# Substitutions in an antibody against a Strongyloidea alpha-galactosidase

This site on alpha-galactosidase from Strongyloidea posed a mixed chemical problem. Its strands and loops placed hydrophobic side chains beside positive charges and exposed backbone, so the binder, an antibody Fv, had to cover greasy surface while finding partners for polar groups. All structures and outcomes described here were computed predictions, not measurements.

Target sequence, possibly a single domain: MSNDLRVIAPEFRRILLNRDVIAIDQDPLGRMGRLMAYMSGISIYVKSITPVYAYDTSFAIAMLNRRNRTNAVQLRLRNLGLTNGRGYLLKNLWSNTPVITVYPSHTLRLRVPATGASMYRAELIKPA

Starting antibody: VH: QVQLQESGPGLVKPSQTLSLTCSFSGFPSPSSMGWLGWIRQPSGKGLEWLAYIDNKGNTDYNPSLKSRLTISKDTSKNQVSLKITSVTAADTAVYFCAREFASLLDYWGQGTLVTVSS VL: DIQMTQSTSSLSASVGDRVTITCRASQRIGTSVAWYQQKPGKAVKLLIYYASVLYSGVPSRFSGSGSGTDYTLTISSLQQEDFATYFCQQIYDPPPTFGQGTKLEIK

A model of the two together, with the target as the first chain:
């Protein structure tokens, strides 16, 4: 069974050409993304990425919607492996929006477009 | 700076179609628009979400109003539009254009009043 | 749908006062609450998200708290520019729903 982003269905090809997605795929940490959840036609992948502080990594979160209807998913960050209480700076790659700070206990409600994808970088906040 | 500006008809007669336009600027690219949509506020009442659209044309509608709503975009004009069919006095409200990121509404327009009256 | 209730529709206060505005959810929603400031004819501003996290650029006199069903927005020392209407929003489950607002007026 493959959880590799490279075997994602062809309809997500334009996502793989996105500059930020390419940078995440080529992250120096070299770790594979893992399927962490599947619900209502949405697959949720998490990949460890840089920066890393001590033993704790940053993360990329990819959500792939195979259905032809936009849907929202609720993601408790702790359940995806984002467990550092110092928090993470979240960026939505589609909008290039301002970064917000999120914490392991937060439940994010994120929209994933019909037959499309959403990709986020959760950068671990640097220790003081 | 990101700016959102609503425009609308001011006055609409019952049973007609209400059309609203949001002009946006200050996003670095069309893809950075994210989810743009409409929130309304009837006089003395709370806010009500209507619809969102993203830069690729994907839509999300309030289920209670979905049969009457159409949201669309014109990226060449940096505009998002909303149509509400078969309006009644209950549709009298201030209409806001707003941008959504992770369920948060981080940019808003100033609002435009639409009155439905004979 | 999750109903958000702000039982106080208006509140009078003076510059320098400490002000608390409350919001209640019809079910447990943890910290999935945002707060907004609205002035007539002006763009609405996001103040607080996840009940207590201050949005970038918002003055530190604003703070939020709450978990479960009961939430508060606090202004520690009221300024002239803070007279406005304040709304809570649940960000827990679609559709997004809002409190009816609390108008903060000069005494």
């Amino acid at each position: 069974m493959s959880n590799d982003l490279r075997v994602i269905a062809p309809e997500f090809r334009r996502i793989l050409l996105n500059r930020d997605v390419i940078a995440i795929d080529q992250d120096p940490l070299g770790r594979m993304g893992r399927l962490m959840a599947y619900m209502s036609g949405i697959s949720i992948y998490v990949k460890s990425i840089t920066p890393v502080y001590a033993y704790d990594t940053s993360f990329a979160i990819a959500m792939l919607n195979r259905r032809n209807r936009t849907n929202a998913v609720q993601l408790r960050l702790r359940n995806l492996g984002l467990t550092n209480g110092r928090g993470y700076l979240l960026k939505n790659l589609w909008s290039n929006t301002p970064v917000i700070t999120v914490y392991p206990s937060h439940t994010l409600r994120l929209r994933v477009p019909a037959t499309g994808a959403s990709m986020y970088r959760a950068e671990l906040i640097k220790p003081a | 700076q990101v700016q959102l500006q609503e425009s609308g008809p001011g006055l609409v007669k019952p049973s007609q179609t209400l059309s609203l336009t949001c002009s946006f600027s200050g996003f670095p690219s069309p893809s950075s628009m994210g989810w743009l949509g409409w929130i309304r506020q009837p006089s003395g009442k709370g806010l009500e979400w209507l619809a969102y659209i993203d830069n690729k044309g994907n839509t999300d509608y309030n289920p209670s109003l979905k049969s009457r709503l159409t949201i669309s975009k014109d990226t060449s004009k940096n505009q998002v539009s909303l149509k509400i069919t078969s309006v009644t006095a209950a549709d009298t409200a201030v209409y806001f254009c707003a941008r959504e990121f992770a369920s948060l509404l981080d940019y808003w327009g100033q609002g435009t009043l639409v009155t439905v009256s004979s | 749908d999750i109903q958000m209730t702000q039982s106080t529709s208006s509140l009078s206060a003076s510059v320098g006062d400490r002000v608390t505005i409350t919001c209640r959810a019809s079910q447990r929603i943890g910290t999935s609450v945002a707060w907004y400031q609205q002035k007539p004819g002006k763009a609405v501003k996001l103040l607080i998200y996840y009940a207590s996290v201050l949005y970038s650029g918002v003055p530190s006199r604003f703070s939020g708290s709450g978990s479960g069903t009961d939430y508060t927005l606090t202004i520690s020392s009221l300024q002239q520019e803070d007279f406005a209407t304040y709304f809570c929003q649940q960000i827990y489950d679609p559709p997004p729903t809002f409190g009816q607002g609390t108008k903060l007026e000069i005494k």

Residues are numbered sequentially along each chain, not by an antibody convention.

## Glycine in place of heavy-chain Leu104

The variant with glycine in place of Leu104 was predicted to be a far worse binder than the starting antibody, which remained the current lead. Leucine had rested against target Ile100, whereas the variant had no reliable pose. Lost hydrophobic contact and a looser loop may both have contributed.

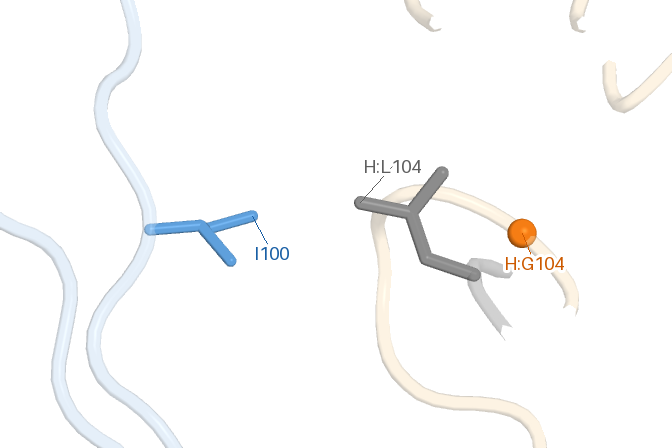
Glycine (orange) in place of heavy-chain Leu104 (gray), with target Ile100 (blue). Throughout, dashed lines are the polar contacts of just the one model drawn; a bond that most other predictions lack is treated as absent in the text.

## Alanine in place of heavy-chain Ser32, leucine in place of heavy-chain Lys56, phenylalanine in place of light-chain Tyr49

Modelling these three substitutions suggested much poorer binding, and they were dropped. Serine had touched target Ser95, lysine had sat near the like charge of target Arg14, and tyrosine had met target Ile100 while hydrogen-bonding to the Thr101 backbone. No dependable complex emerged, and no single substitution could be blamed.

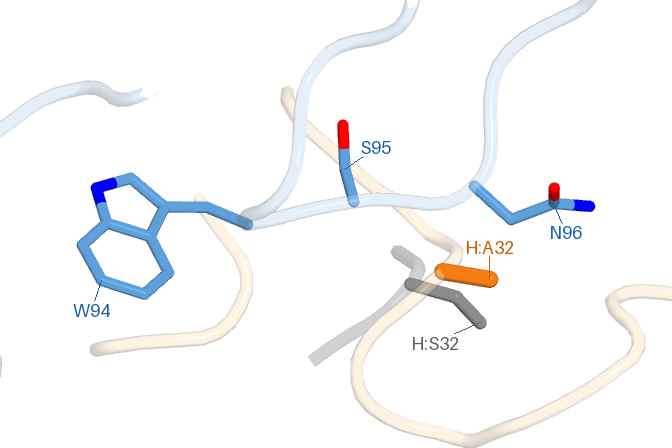
Alanine in place of heavy-chain Ser32, with target Trp94, Ser95 and Asn96.

## Leucine in place of heavy-chain Phe101

Introduced into CDR-H3, leucine in place of Phe101 severely impaired predicted binding and was discarded. The ring had nestled against target Lys91, Asn92, Ile100 and Tyr120. The variant could not be placed with confidence, suggesting that hydrophobicity without the ring's size and shape was insufficient.

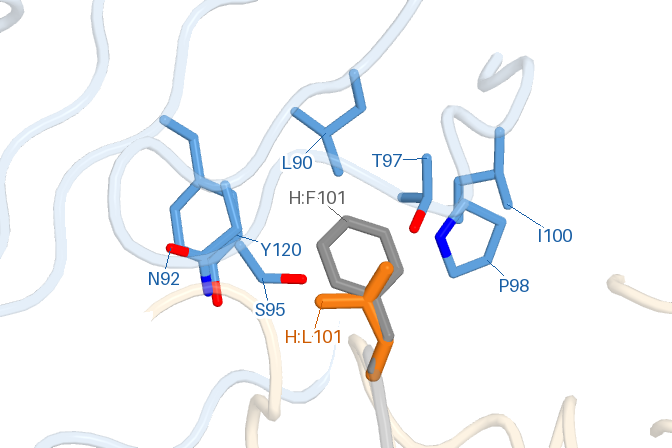
Leucine in place of heavy-chain Phe101, with target Asn92, Ile100 and Tyr120.

## Serine, aspartate and tyrosine in place of heavy-chain Tyr52, Ala102 and Asp106

With these substitutions, the modelled association seemed to hold, and the current lead was retained. Ser52 kept little of tyrosine's contact with target Arg111. Asp102 met target Arg109 and Leu110 more fully and hydrogen-bonded to the Arg109 backbone, while heavy-chain Ser103 lost its bond there. Tyr106 lay against target Thr97 and Pro98. Gains and losses may have cancelled.

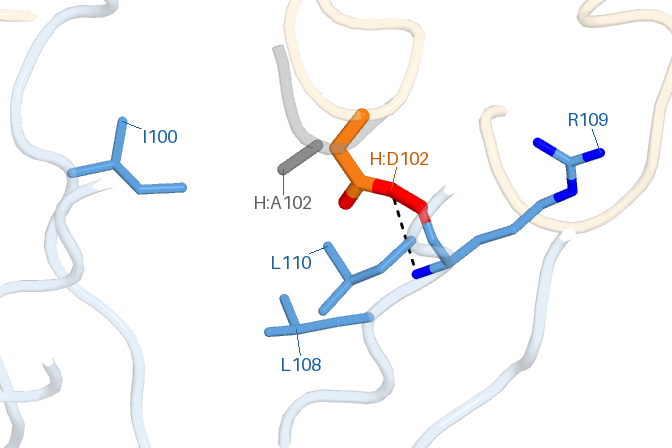
Aspartate in place of heavy-chain Ala102, with target Arg109 and Leu110.

## Glutamate in place of light-chain Ile91

The variant with glutamate in place of Ile91 was a worse predicted binder than the current lead and was set aside. Both CDR-L3 side chains only grazed target Arg109. Glutamate formed no salt bridge, so it may have shed water without compensation.

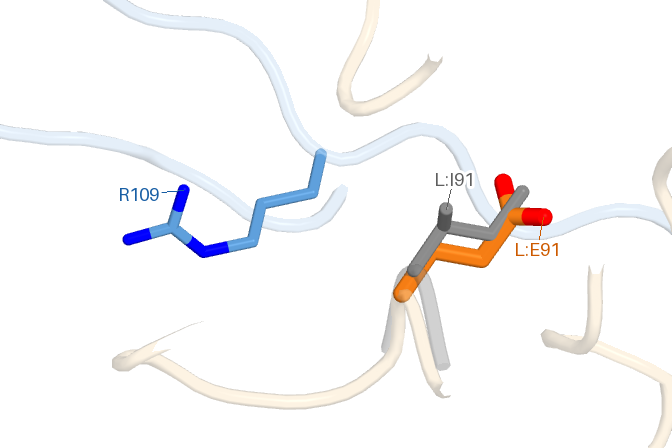
Glutamate in place of light-chain Ile91, with target Arg109.

## Tryptophan in place of heavy-chain Asp60

Modelling tryptophan in place of Asp60 suggested far poorer binding, so aspartate stayed. This CDR-H2 residue had formed a salt bridge with target Arg111. A bulky neutral ring cannot supply that pairing, which may explain why no convincing pose emerged.

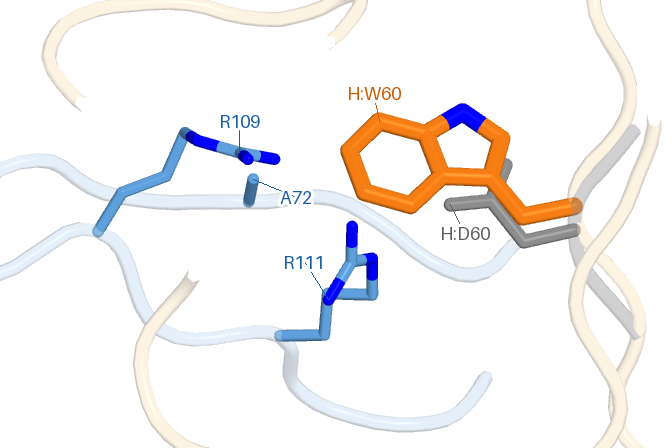
Tryptophan in place of heavy-chain Asp60, with target Ala72, Arg109 and Arg111.

## Histidine in place of light-chain Tyr49

Introduced into the framework, histidine in place of Tyr49 greatly impaired predicted binding and was rejected. The pose became uncertain. Shorter and more polar, histidine probably could not reproduce both tyrosine's packing against target Ile100 and its hydrogen bond to the Thr101 backbone.

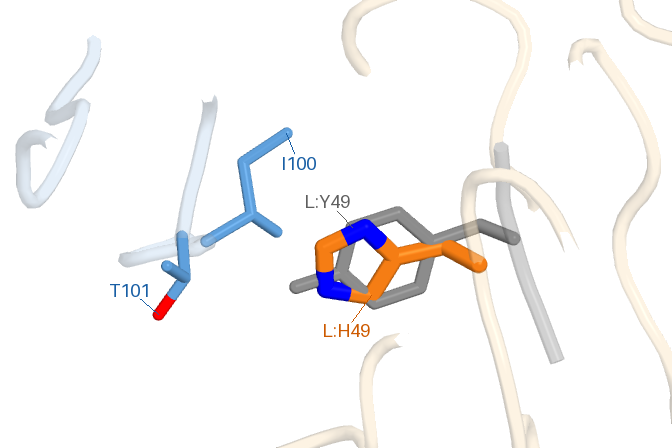
Histidine in place of light-chain Tyr49, with target Ile100 and Thr101.

## Tryptophan in place of heavy-chain Phe101

With tryptophan in place of Phe101, the computed association seemed to deteriorate, and phenylalanine stayed. The larger ring kept target Asn92 and Tyr120 but exchanged Lys91 and Ile100 for Leu90 and Thr97. Alongside leucine's steeper decline, this suggested a preference for an aromatic ring of phenylalanine's size.

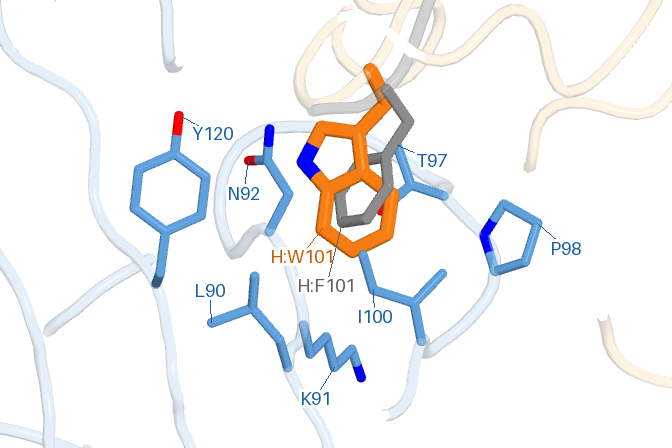
Tryptophan in place of heavy-chain Phe101, with target Leu90, Asn92, Thr97, Ile100 and Tyr120.

## Tyrosine, valine and isoleucine in place of heavy-chain Asn55, Ala102 and Tyr107

This triple variant was predicted to be a better binder and became the current lead. Alanine had only brushed the target, whereas Val102 packed against target Leu110 and Tyr120, although neighbouring heavy-chain Phe101 lost contact with target Lys91 and Asn92. Positions 55 and 107 made no steady contact before or after. Hydrophobic filling by valine was plausible, but no variant isolated it.

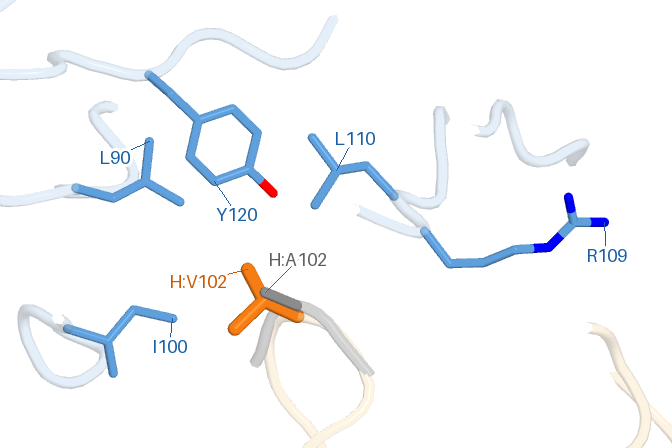
Valine in place of heavy-chain Ala102, with target Ile100, Leu110 and Tyr120.

## Alanine in place of heavy-chain Ser31

Modelling alanine in place of Ser31 suggested better binding, and the substitution was carried forward. This CDR-H1 position traded a hydrogen bond to the backbone of target Trp94 for packing against that residue. Among other shifts, heavy-chain Thr59 and Asp60 engaged target Thr70, and heavy-chain Arg99 reached target Pro98, so the benefit may have been partly indirect.

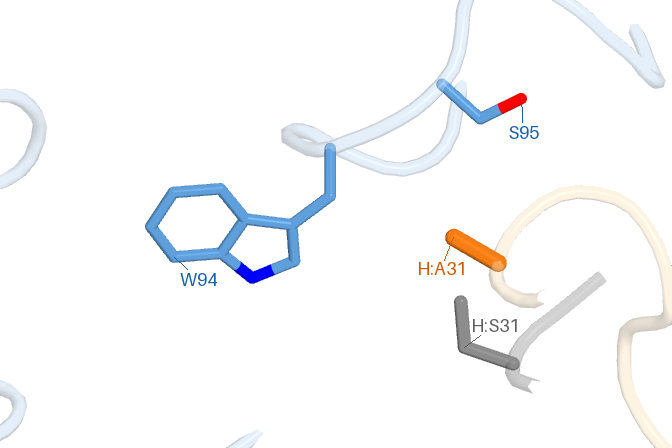
Alanine in place of heavy-chain Ser31, with target Trp94 and Ser95.

## Phenylalanine in place of heavy-chain Trp35

Introduced into the current lead, phenylalanine in place of Trp35 sharply impaired predicted binding and was dropped. Tryptophan had lain against target Arg111, and the variant lacked a trustworthy pose. The broad, electron-rich indole probably suited arginine better than a smaller ring did.

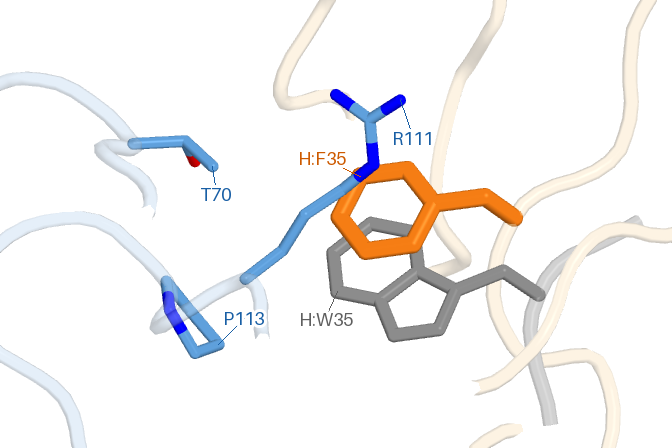
Phenylalanine in place of heavy-chain Trp35, with target Thr70, Arg111 and Pro113.

## Alanine in place of light-chain Tyr50

With alanine in place of Tyr50, the modelled association seemed to deteriorate greatly, so tyrosine stayed. This CDR-L2 position kept target His106 but lost Leu108, and heavy-chain Leu104 parted from target Ile100. The ring apparently supported packing beyond its own contacts.

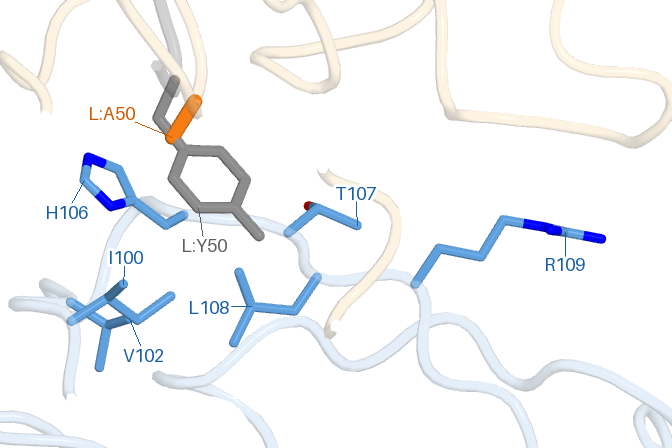
Alanine in place of light-chain Tyr50, with target Ile100, His106 and Leu108.

## Serine in place of heavy-chain Asp60

The variant with serine in place of Asp60 was a far worse predicted binder and was discarded. Serine scarcely reached target Arg111, losing that salt bridge and the packing against target Thr70. Since small and large neutral replacements both fared badly, the missing charge was the likely common cause.

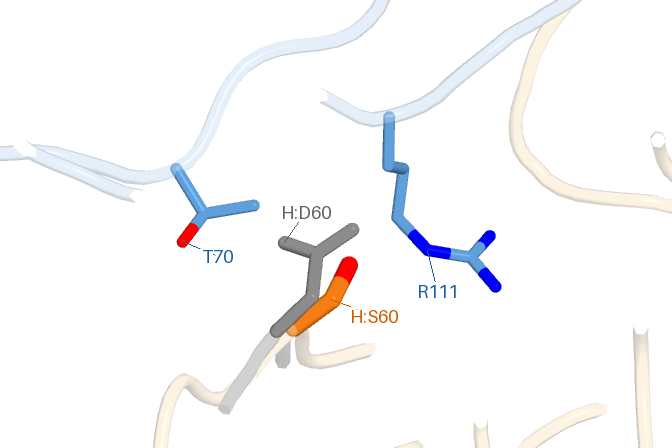
Serine in place of heavy-chain Asp60, with target Thr70 and Arg111.

## Histidine in place of heavy-chain Ser32

Modelling histidine in place of Ser32 suggested much poorer binding, and the step was not kept. Serine had skimmed target Ser95, Thr97 and Pro98. Histidine pressed against target Asn96, while heavy-chain Phe101 and Val102 lost target Lys91 and Leu90, respectively. Its bulk may have disturbed the seating of CDR-H3.

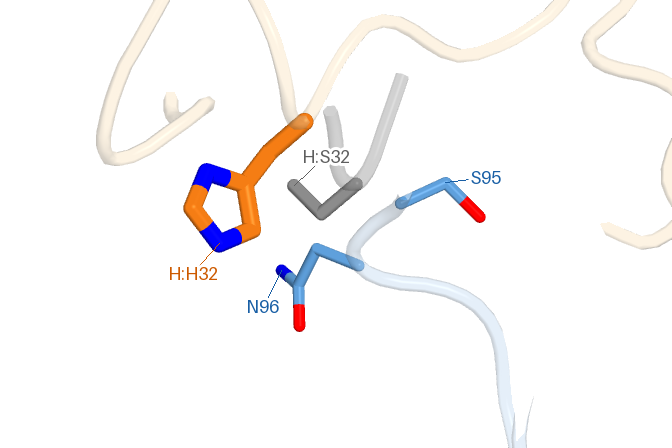
Histidine in place of heavy-chain Ser32, with target Ser95 and Asn96 and the old binder overlaid on the new pose.

## Glutamate in place of heavy-chain Arg99

Introduced into CDR-H3, glutamate in place of Arg99 severely impaired predicted binding and was rejected. Arginine had leaned on target Pro98, and the variant had no reliable pose. That contact alone did not explain so large an effect.

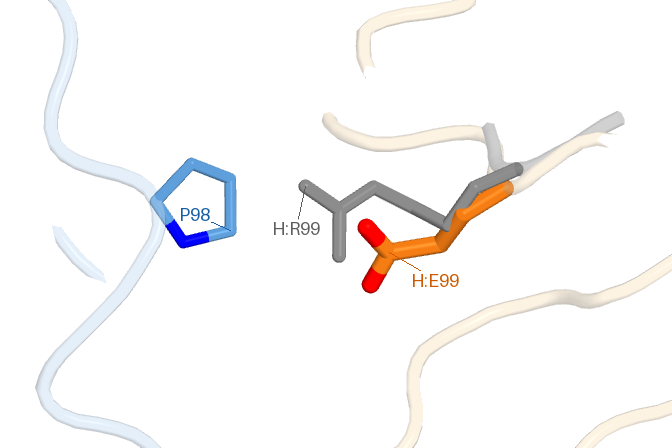
Glutamate in place of heavy-chain Arg99, with target Pro98.

## Aspartate in place of light-chain Pro94

With aspartate in place of Pro94, the computed association seemed to improve, and this variant became the current lead. Proline had hardly reached target Arg109, whereas aspartate formed salt bridges with both Arg109 and Arg111. Unlike glutamate at light-chain position 91, this acid found partners, which probably explained the gain.

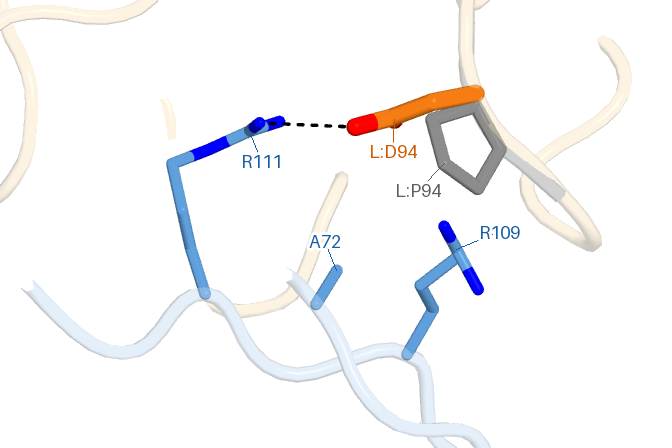
Aspartate in place of light-chain Pro94, with target Ala72, Arg109 and Arg111.

## Tyrosine in place of light-chain Ser32

The variant with tyrosine in place of Ser32 was predicted to be a worse binder and was set aside. Tyrosine packed against and hydrogen-bonded to target Thr107, which serine had merely grazed. Light-chain Tyr92 gained a backbone hydrogen bond to target Arg109, but lost packing against Gln74, and light-chain Val53 left target Tyr103. Those losses may have outweighed the gains.

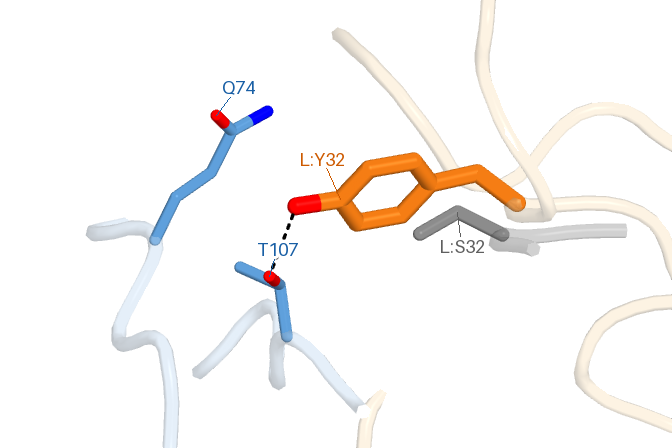
Tyrosine in place of light-chain Ser32, with target Gln74 and Thr107.

## The best design

The best design carried heavy-chain Ala31, Tyr55, Val102 and Ile107, plus light-chain Asp94. It was predicted to bind far better than the starting antibody, with a confidently modelled interface.

Its sequence: VH: QVQLQESGPGLVKPSQTLSLTCSFSGFPSPASMGWLGWIRQPSGKGLEWLAYIDYKGNTDYNPSLKSRLTISKDTSKNQVSLKITSVTAADTAVYFCAREFVSLLDIWGQGTLVTVSS VL: DIQMTQSTSSLSASVGDRVTITCRASQRIGTSVAWYQQKPGKAVKLLIYYASVLYSGVPSRFSGSGSGTDYTLTISSLQQEDFATYFCQQIYDDPPTFGQGTKLEIK

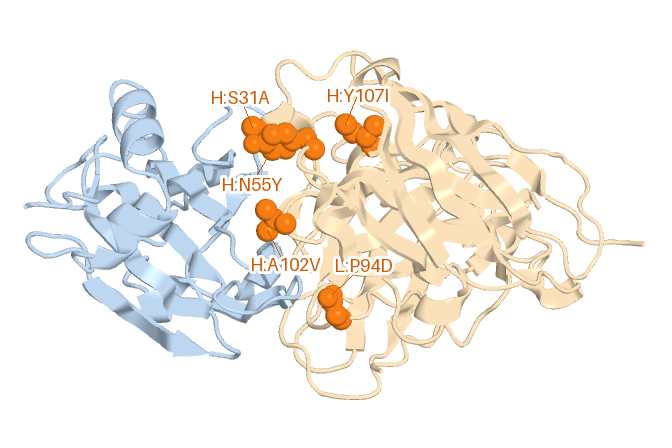
The whole final complex, with the target pale blue, the binder pale orange and the substituted side chains as orange spheres.

## What this target wants from a binder

The predictions favored acids placed to pair with the target's arginines: heavy-chain Asp60 and Glu100 with target Arg111, and light-chain Asp94 with target Arg109 and Arg111. Heavy-chain Trp35 supplied a broad ring beside those charges.

Across the hydrophobic surface around target Ile100, Leu108, Leu110 and Tyr120, they favored phenylalanine at heavy-chain 101, leucine at 104, possibly valine at 102, and tyrosines at light-chain 49 and 50. Near the target loop from Trp94 to Pro98, they favored small side chains at heavy-chain 31 and 32 and arginine at 99.

They argued against shrinking these aromatic and hydrophobic anchors, enlarging heavy-chain Phe101, neutralizing heavy-chain Asp60, adding an unpaired acid at light-chain 91 or heavy-chain 99, and putting a bulky ring at position 32 of either antibody chain.